The binder covers a patch of a lipocalin-like domain-containing protein from Hanstruepera, where strands bearing both charged and hydrophobic side chains meet several loops and a helical stretch with aromatic residues. The binder is a nanobody of 116 residues with three binding loops, CDR1, CDR2 and CDR3.

Target sequence: MKVLLSLFFTFVVISAYSQNIAIEGTYEFKLATSNAVIEDILILNADGTFTFHEYDKHEGGVPPERNTFGKGKWKLENQIVTFLVSESDIVEKYTLDFNNSKARFIVKSPRDKSDKVVPTSLKFFKSDVFWIVKRNFIKK

Starting nanobody: QVQLQESGGGLVQPGGSLRLSCAASGDTSSIKEVGWYRQSPGKQRELVATIGTGVVGNHVYSVKGRFTISRENAKNAWYLQMNSLKPEDTGVYYCHARDFLLGSSWGQGTQVTVSS

Co-folded model of the target and the binder:
């Protein structure tokens, strides 16, 4: 009886710990060239909501600087994050519709004993916002 | 990069309509957003309408209800349908493409003149 309770408690703690540490937080993508800058911030909140902000600056652009925003909900299944955006999420400055966008959640496996550095990240592979595809957002 | 060519400008009476076309050549798969801008005499170039991938709701400015931007995917072409034209709509209309690799391209412009 006591040993069985100890094993059950350990299993529950491991499961909760693994999920909580792994995914919520702030993710960034940055690109800079001699004549342009992109800075993207993606925030996954513990309550299942997300926000997205892109700042871009282009030499010769009109306007030269832009800020674009999106929001909605996210779900994680099998290391894939699916973004869910409803009509009520498209409001005011929030004009990006990431609905059904998908990103792969990338982490170093706990079983990988090498010195290889694998940053925690989200890499988009499907979206109607096609310019987000292949962007790799590094967790801060 | 892409090259952009506008067409469809001209002289029209107040209340009339015009449809501007923007044809793109080159690699259009990199285009993040296309916009129509205009420059009226004595004024700076201003945004008229934009359409981007995945942007809904708030992508049309200043001429809401009279001008409609659209894309014809099969032809790599964008259109500005201008209805209920007014003399203050007179100007040179430019097509602009912004790509996701931080480049941009402008067309040469097409003149729209609204006068009786």

Every structure and outcome here is computed, not measured. Residues are numbered sequentially along each chain, without an antibody numbering scheme. Each trial makes substitutions in the best design so far, called the incumbent.

## Trial 1

Does the S30N/E33Y/G54D variant outperform the starting design in binding the target?

Prediction: No, it underperforms. The substitutions put an amide and an aromatic ring in CDR1 and an acid in CDR2. Neither design has a reliable placement on the target, so contacts cannot explain the difference. The starting design remains the incumbent.

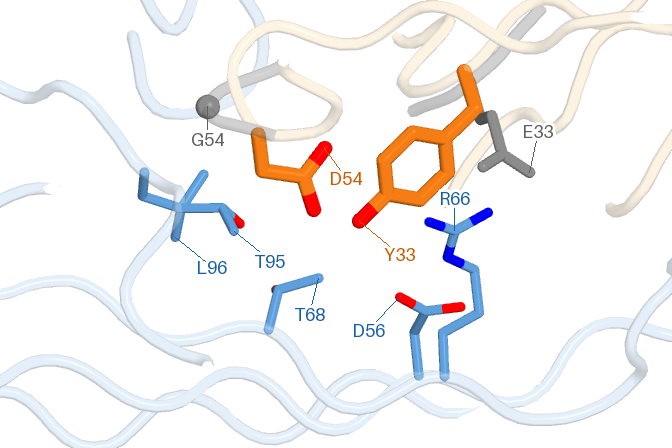
G54D and E33Y near target Asp56, Arg66 and Thr95, with the old binder laid onto the new pose, old side chains gray, new ones orange and target residues blue. Here and below, any dashes link polar atoms that lie close in one sampled model; the text follows the consensus of the predictions, so the two can differ.

## Trial 2

How does F100W affect recognition of the target?

Prediction: Recognition improves. Where the nanobody had no dependable pose, Trp100 in CDR3 now rests against target Trp131. The larger ring may offer more surface to this aromatic patch. F100W is carried forward.

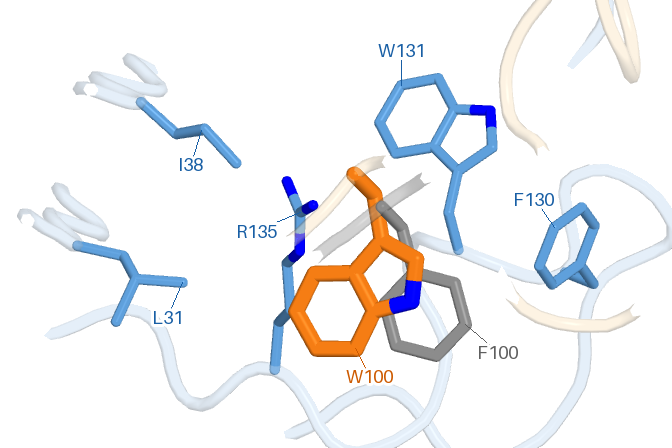
F100W with target Phe130, Trp131 and Arg135.

## Trial 3

What is the verdict on S104Q: tighter, looser or the same binding?

Prediction: Tighter. In CDR3, Ser104 only grazes target His58, whereas the longer Gln104 packs against it. Binder Trp100 also gains contact with target Lys134, and either change could contribute. S104Q joins the incumbent.

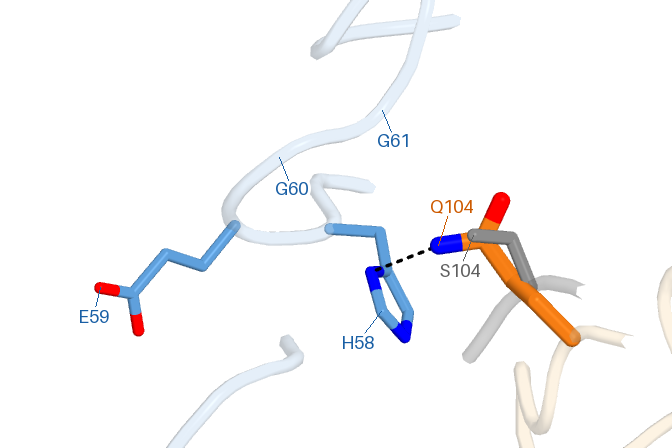
S104Q beside target His58, Glu59 and Gly60.

## Trial 4

Does V55E/R98K/Q104S bind better than the incumbent?

Prediction: No, it falls far short. In the incumbent, Val55 of CDR2 brushes target Thr95 and Leu96. Arg98 of CDR3 forms a salt bridge with target Asp56 and lies against the like-charged target Arg66, while binder Gln104 meets target His58. The variant cannot be placed reliably, even though lysine keeps the positive charge, and no single substitution can be blamed.

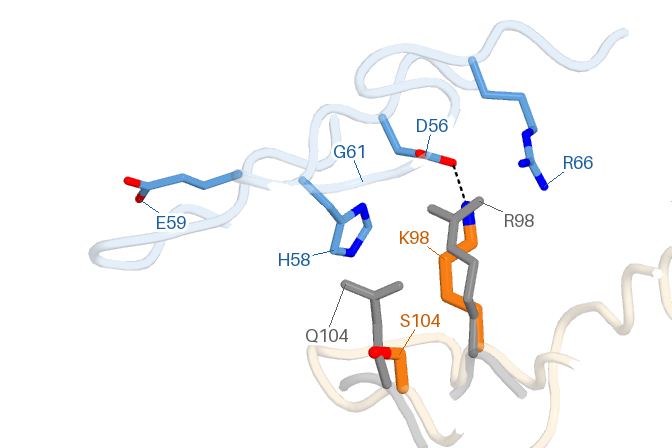
R98K and Q104S with target Asp56, His58 and Arg66.

## Trial 5

What does V55Y/L101Y do to recognition?

Prediction: Recognition suffers greatly. Binder Val55 lightly touches target Thr95 and Leu96, and Leu101 of CDR3 sits against target Leu31. With tyrosine at both positions, no convincing pose emerges. The bulky rings may be hard to accommodate at one site or both.

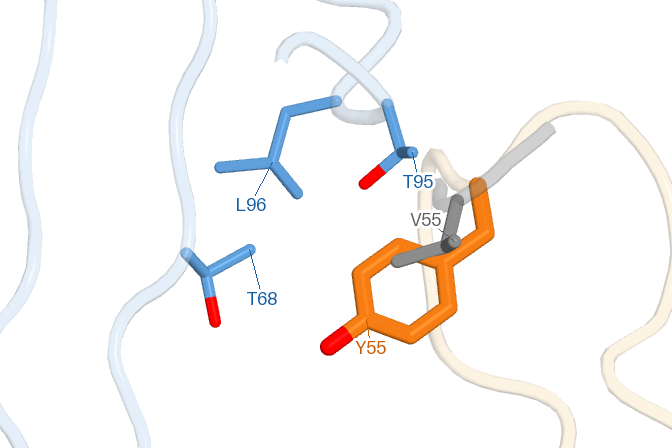
V55Y near target Thr68, Thr95 and Leu96.

## Trial 6

Is binding tighter, looser or unchanged with G54H?

Prediction: Much looser. Gly54 of CDR2 makes a backbone-to-backbone hydrogen bond with target Asp97, and the histidine variant has no settled placement. Glycine allows close approaches and backbone angles that other residues resist, which this bond may require.

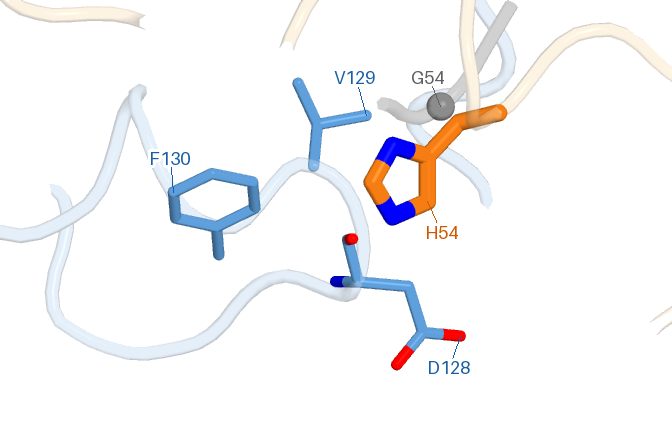
G54H with target Asp128, Val129 and Phe130.

## Trial 7

Would S29L/V56Q beat the incumbent?

Prediction: No, it does far worse. Ser29 of CDR1 only skims target Phe130. Val56 of CDR2 is more engaged, packing against target Ile90 and Asp97 and pairing its backbone with that of target Thr95. The variant's pose is uncertain. Losing the compact valine is a plausible cause, but S29L is not tested separately.

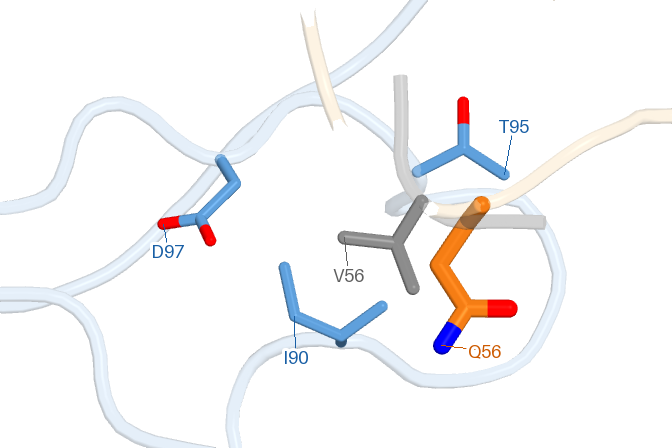
V56Q beside target Ile90, Thr95 and Asp97.

## Trial 8

How does recognition respond to I31V/L101F/L102I?

Prediction: It suffers badly. Binder residue 31, in CDR1, grazes target Phe130 either way. In CDR3, Phe101 keeps the contact with target Leu31, adds target Thr33 and makes a backbone hydrogen bond to target His58. However, Leu102 packs against target Ala36 and Ile38 and bonds to His58 through its backbone, whereas Ile102 merely brushes target Asn35, Ala36 and His58. Binder Trp100 also loses its contacts with target Lys134 and Arg135. Even substitutions that stay hydrophobic can apparently disturb a loop's fit.

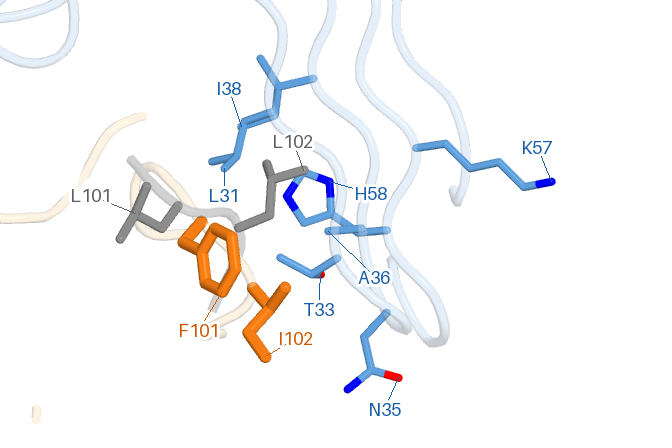
L102I and L101F among target Leu31, Ala36, Ile38 and His58.

## Trial 9

Does E33D/V55S/W100T tighten binding, loosen it or leave it alone?

Prediction: It loosens binding greatly. In CDR1, Asp33 preserves Glu33's salt bridge to target Arg66. Binder Ser55 turns a light touch into hydrogen bonds with target Thr95 and packing on Leu96, and binder Val56 gains packing on Thr95. Thr100 meets target Phe130 but gives up tryptophan's contacts with target Trp131, Lys134 and Arg135. That loss may outweigh the CDR2 gains, though the effects are not separated.

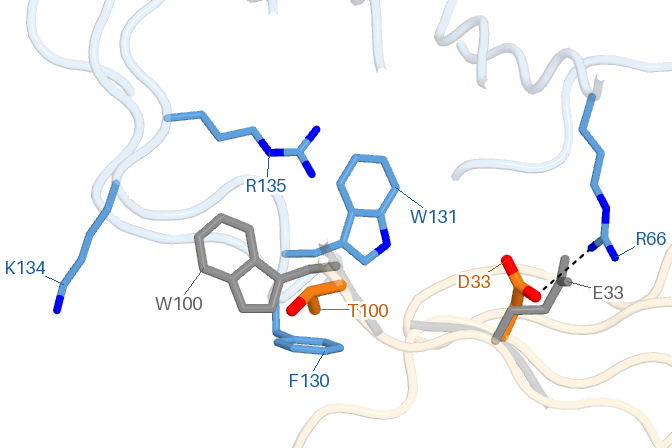
W100T and E33D with target Arg66, Phe130 and Trp131.

## Trial 10

Does S30V outperform the incumbent?

Prediction: Yes, it does. Serine and valine at this CDR1 position both make only glancing contact with target Phe130, so the contacts do not explain the gain. S30V is kept, alongside F100W and S104Q.

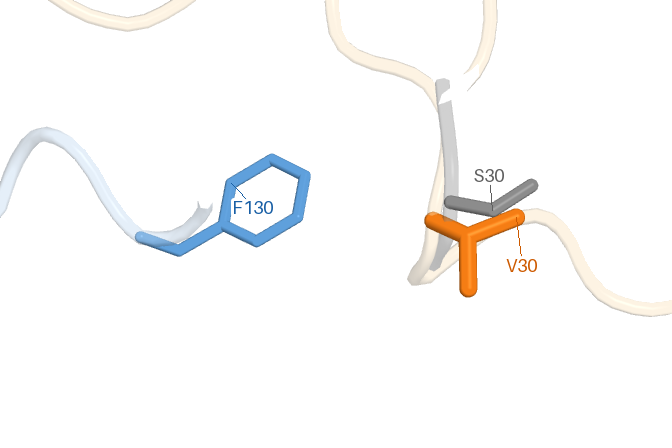
S30V next to target Phe130.

## Trial 11

What effect does S29T/L101E have on recognition?

Prediction: Recognition suffers. Binder residue 29 still skims target Phe130. Glu101 lies against target Leu31 as leucine does, but a charge beside a hydrophobic side chain is probably a poorer match. Elsewhere, binder Thr53 gains a backbone hydrogen bond to target Trp131, while binder Trp100 loses target Lys134. The incumbent stays.

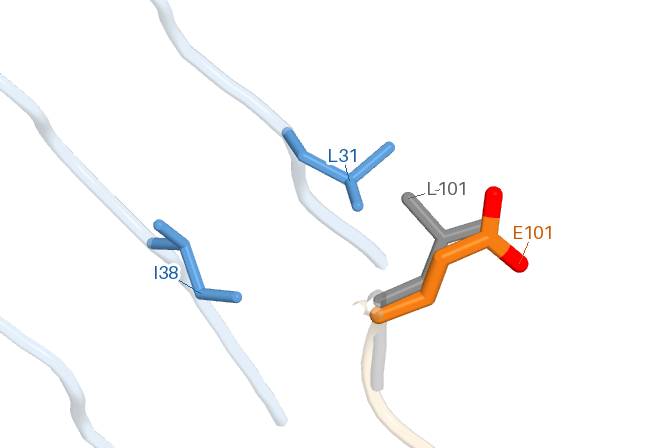
L101E with target Leu31 and Ile38.

## Trial 12

What is the verdict on R98Y/W100P/Q104S: tighter, looser or the same?

Prediction: Tighter, and the pose shifts. Binder Arg98 has a salt bridge to target Asp56 and a hydrogen bond to His58, but sits close to the positive target Arg66. Neutral Tyr98 hydrogen-bonds to Asp56 and packs against target Asp56, His58, Gly61 and Arg66. Pro100 exchanges tryptophan's contacts with target Phe130, Trp131, Lys134 and Arg135 for packing on target Ile38 and Asp56. Ser104 trades packing on His58 for hydrogen bonds to the backbone of target Gly60 and Val62.

The changes spread beyond these CDR3 positions. Binder Lys32 leaves the like-charged target Arg135 and gains a salt bridge to target Asp56 and a hydrogen bond to Thr68, while binder Thr53 reaches target Val129. Binder Tyr37 loses its bond to target Arg66, and binder Leu102 its contact with target Leu31. Reduced charge repulsion may help, but the credit belongs to the set, and all three substitutions are carried forward.

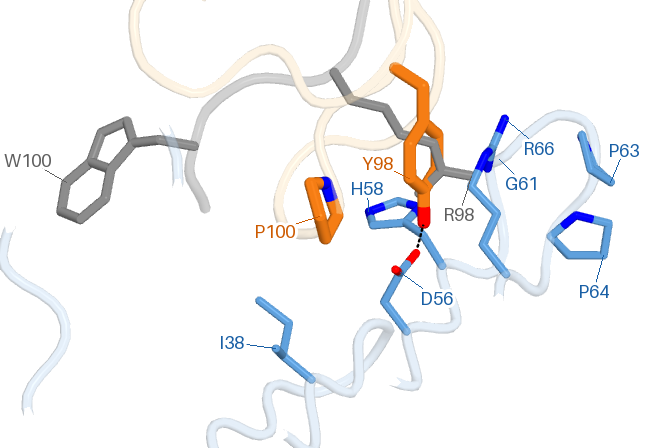
R98Y and W100P among target Ile38, Asp56, His58 and Arg66.

## Trial 13

Is Y98S an improvement on the incumbent?

Prediction: No, it is far worse. Binder Tyr98 contacts target Asp56, His58, Gly61 and Arg66, and with serine there is no trustworthy pose. Serine keeps a hydroxyl, which suggests that the ring's reach and packing surface matter.

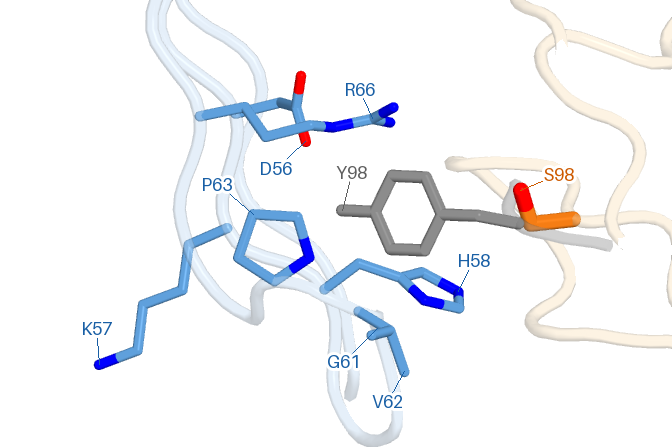
Y98S with target Asp56, His58, Gly61 and Arg66.

## Trial 14

How does V56N change recognition?

Prediction: Recognition drops sharply. Binder Val56 packs against target Ile90 and Asp97 and bonds to the backbone of target Thr95, whereas Asn56 holds no consistent contact. Binder Thr53 also loses target Val129. The two side chains are similar in size, so polarity or shape is the likelier problem.

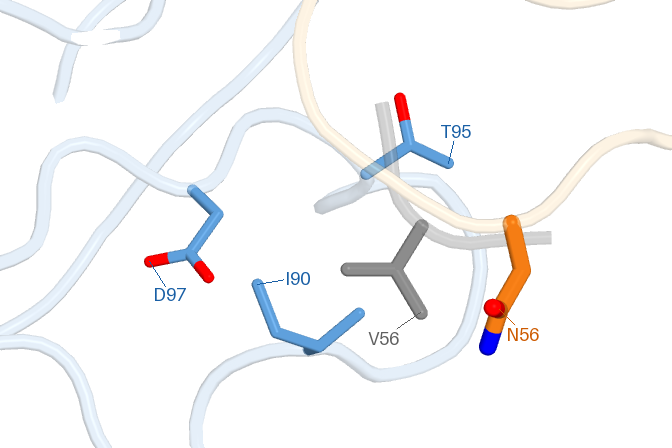
V56N near target Ile90, Thr95 and Asp97.

## Trial 15

Is S29Y/E33Q/P100F tighter, looser or about the same?

Prediction: Far looser. In the incumbent, Ser29 grazes target Phe130 and Trp131, Glu33 pairs with target Arg66, and Pro100 fits against target Ile38 and Asp56. The variant has no reliable placement. It removes a charge, releases proline's backbone constraint and adds bulky rings, any of which could be responsible.

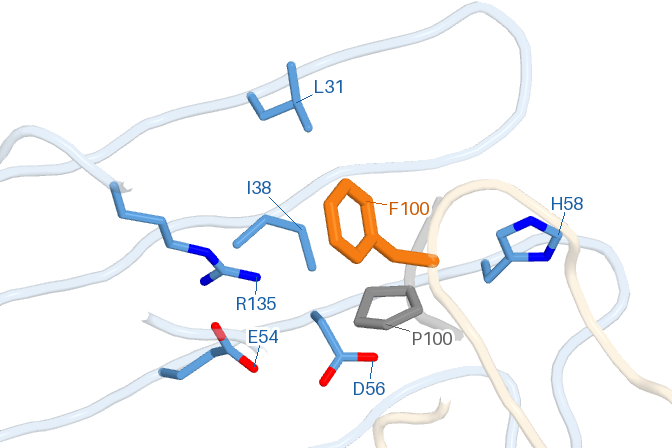
P100F with target Ile38, Asp56 and His58.

## Trial 16

Does L101A bind better than the incumbent?

Prediction: No, it underperforms. Binder Ala101 keeps the backbone hydrogen bond to target His58 but loses leucine's packing against target Leu31 and Ile38. A methyl group seems too short for this hydrophobic patch, and new packing of binder Lys32 on target Thr68 does not make up the difference.

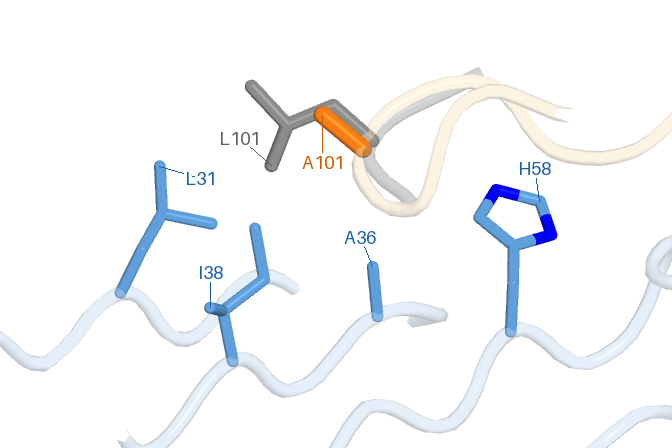
L101A beside target Leu31, Ile38 and His58.

## Trial 17

What happens to recognition with V56Y?

Prediction: Recognition suffers. Binder Tyr56 still meets target Ile90, but loses valine's packing on target Asp97 and its backbone bond with Thr95. Framework Asn73 also loses target Phe130, although binder Lys32 and Glu33 gain packing on target Thr68 and Arg66, respectively. The larger ring may hold the CDR2 backbone away from its partner.

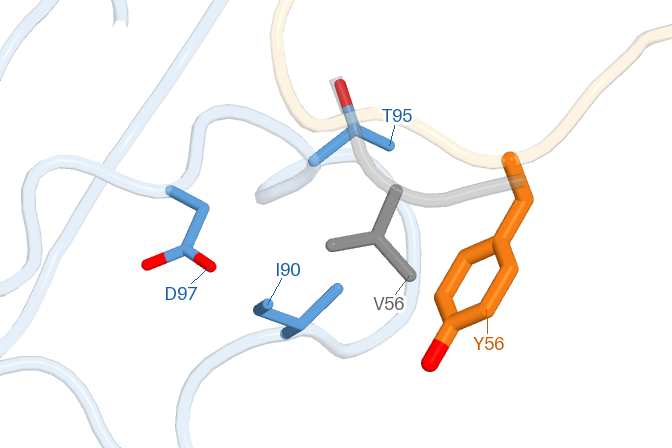
V56Y with target Ile90, Thr95 and Asp97.

## Trial 18

Does I31L/T53I make binding tighter, looser or no different?

Prediction: Tighter. Binder residue 31 only brushes target Trp131 before and after. In CDR2, Ile53 keeps threonine's packing on target Phe130 and Trp131, drops target Val129 and adds a backbone hydrogen bond to Trp131. Binder Lys32 gains packing on target Asp56 and Thr68. Isoleucine plausibly suits the aromatic patch, but neither substitution is tested alone. Both are kept.

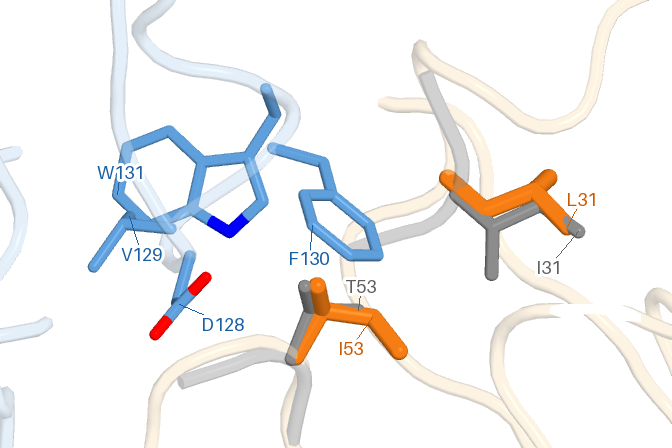
T53I and I31L near target Val129, Phe130 and Trp131.

## What this target wants

The best design overall comes from trial 18 and is predicted to bind far better than the start. Its net substitutions are S30V/I31L/T53I/R98Y/F100P, and its interface is modelled with confidence.

Final nanobody: QVQLQESGGGLVQPGGSLRLSCAASGDTSVLKEVGWYRQSPGKQRELVATIGIGVVGNHVYSVKGRFTISRENAKNAWYLQMNSLKPEDTGVYYCHAYDPLLGSSWGQGTQVTVSS

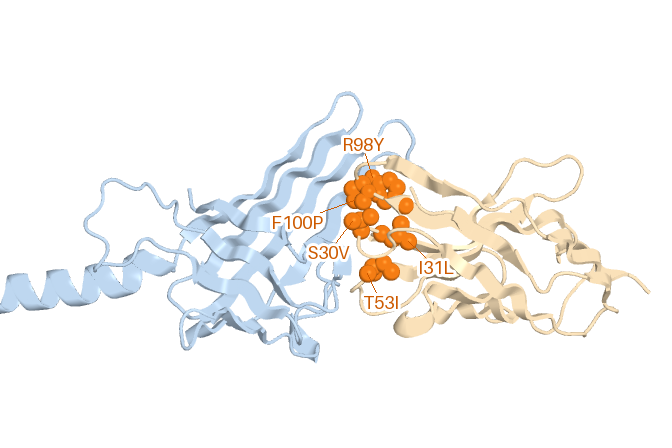
The whole final complex, with the target pale blue, the binder pale orange and side chains that differ from the start as orange spheres.

In CDR3, the predictions favor a neutral aromatic, Tyr98, among target Asp56, His58 and Arg66, together with compact Pro100 against target Ile38 and hydrophobic Leu101 over target Leu31 and Ile38. Binder Gly103 and Ser104 add hydrogen bonds along the target stretch from His58 to Val62, and framework Tyr37 and Trp106 pack against that valine.

In CDR2, they favor Gly54 and the small, branched Val56, whose backbones pair with target Asp97 and Thr95. Hydrophobic Ile53 covers target Phe130 and Trp131, with framework Asn73 also touching Phe130. CDR1 supplies complementary charges: Lys32 for target Glu54 and Asp56, and Glu33 for target Arg66, though neither is tested in isolation.

The predictions disfavor histidine at binder position 54, polar or bulky replacements for Val56, and short side chains at 98 or 101. They also favor judging a loop as a whole: Trp100 and Gln104 each help alongside Arg98, yet proline and serine at those positions do better in combination with Tyr98.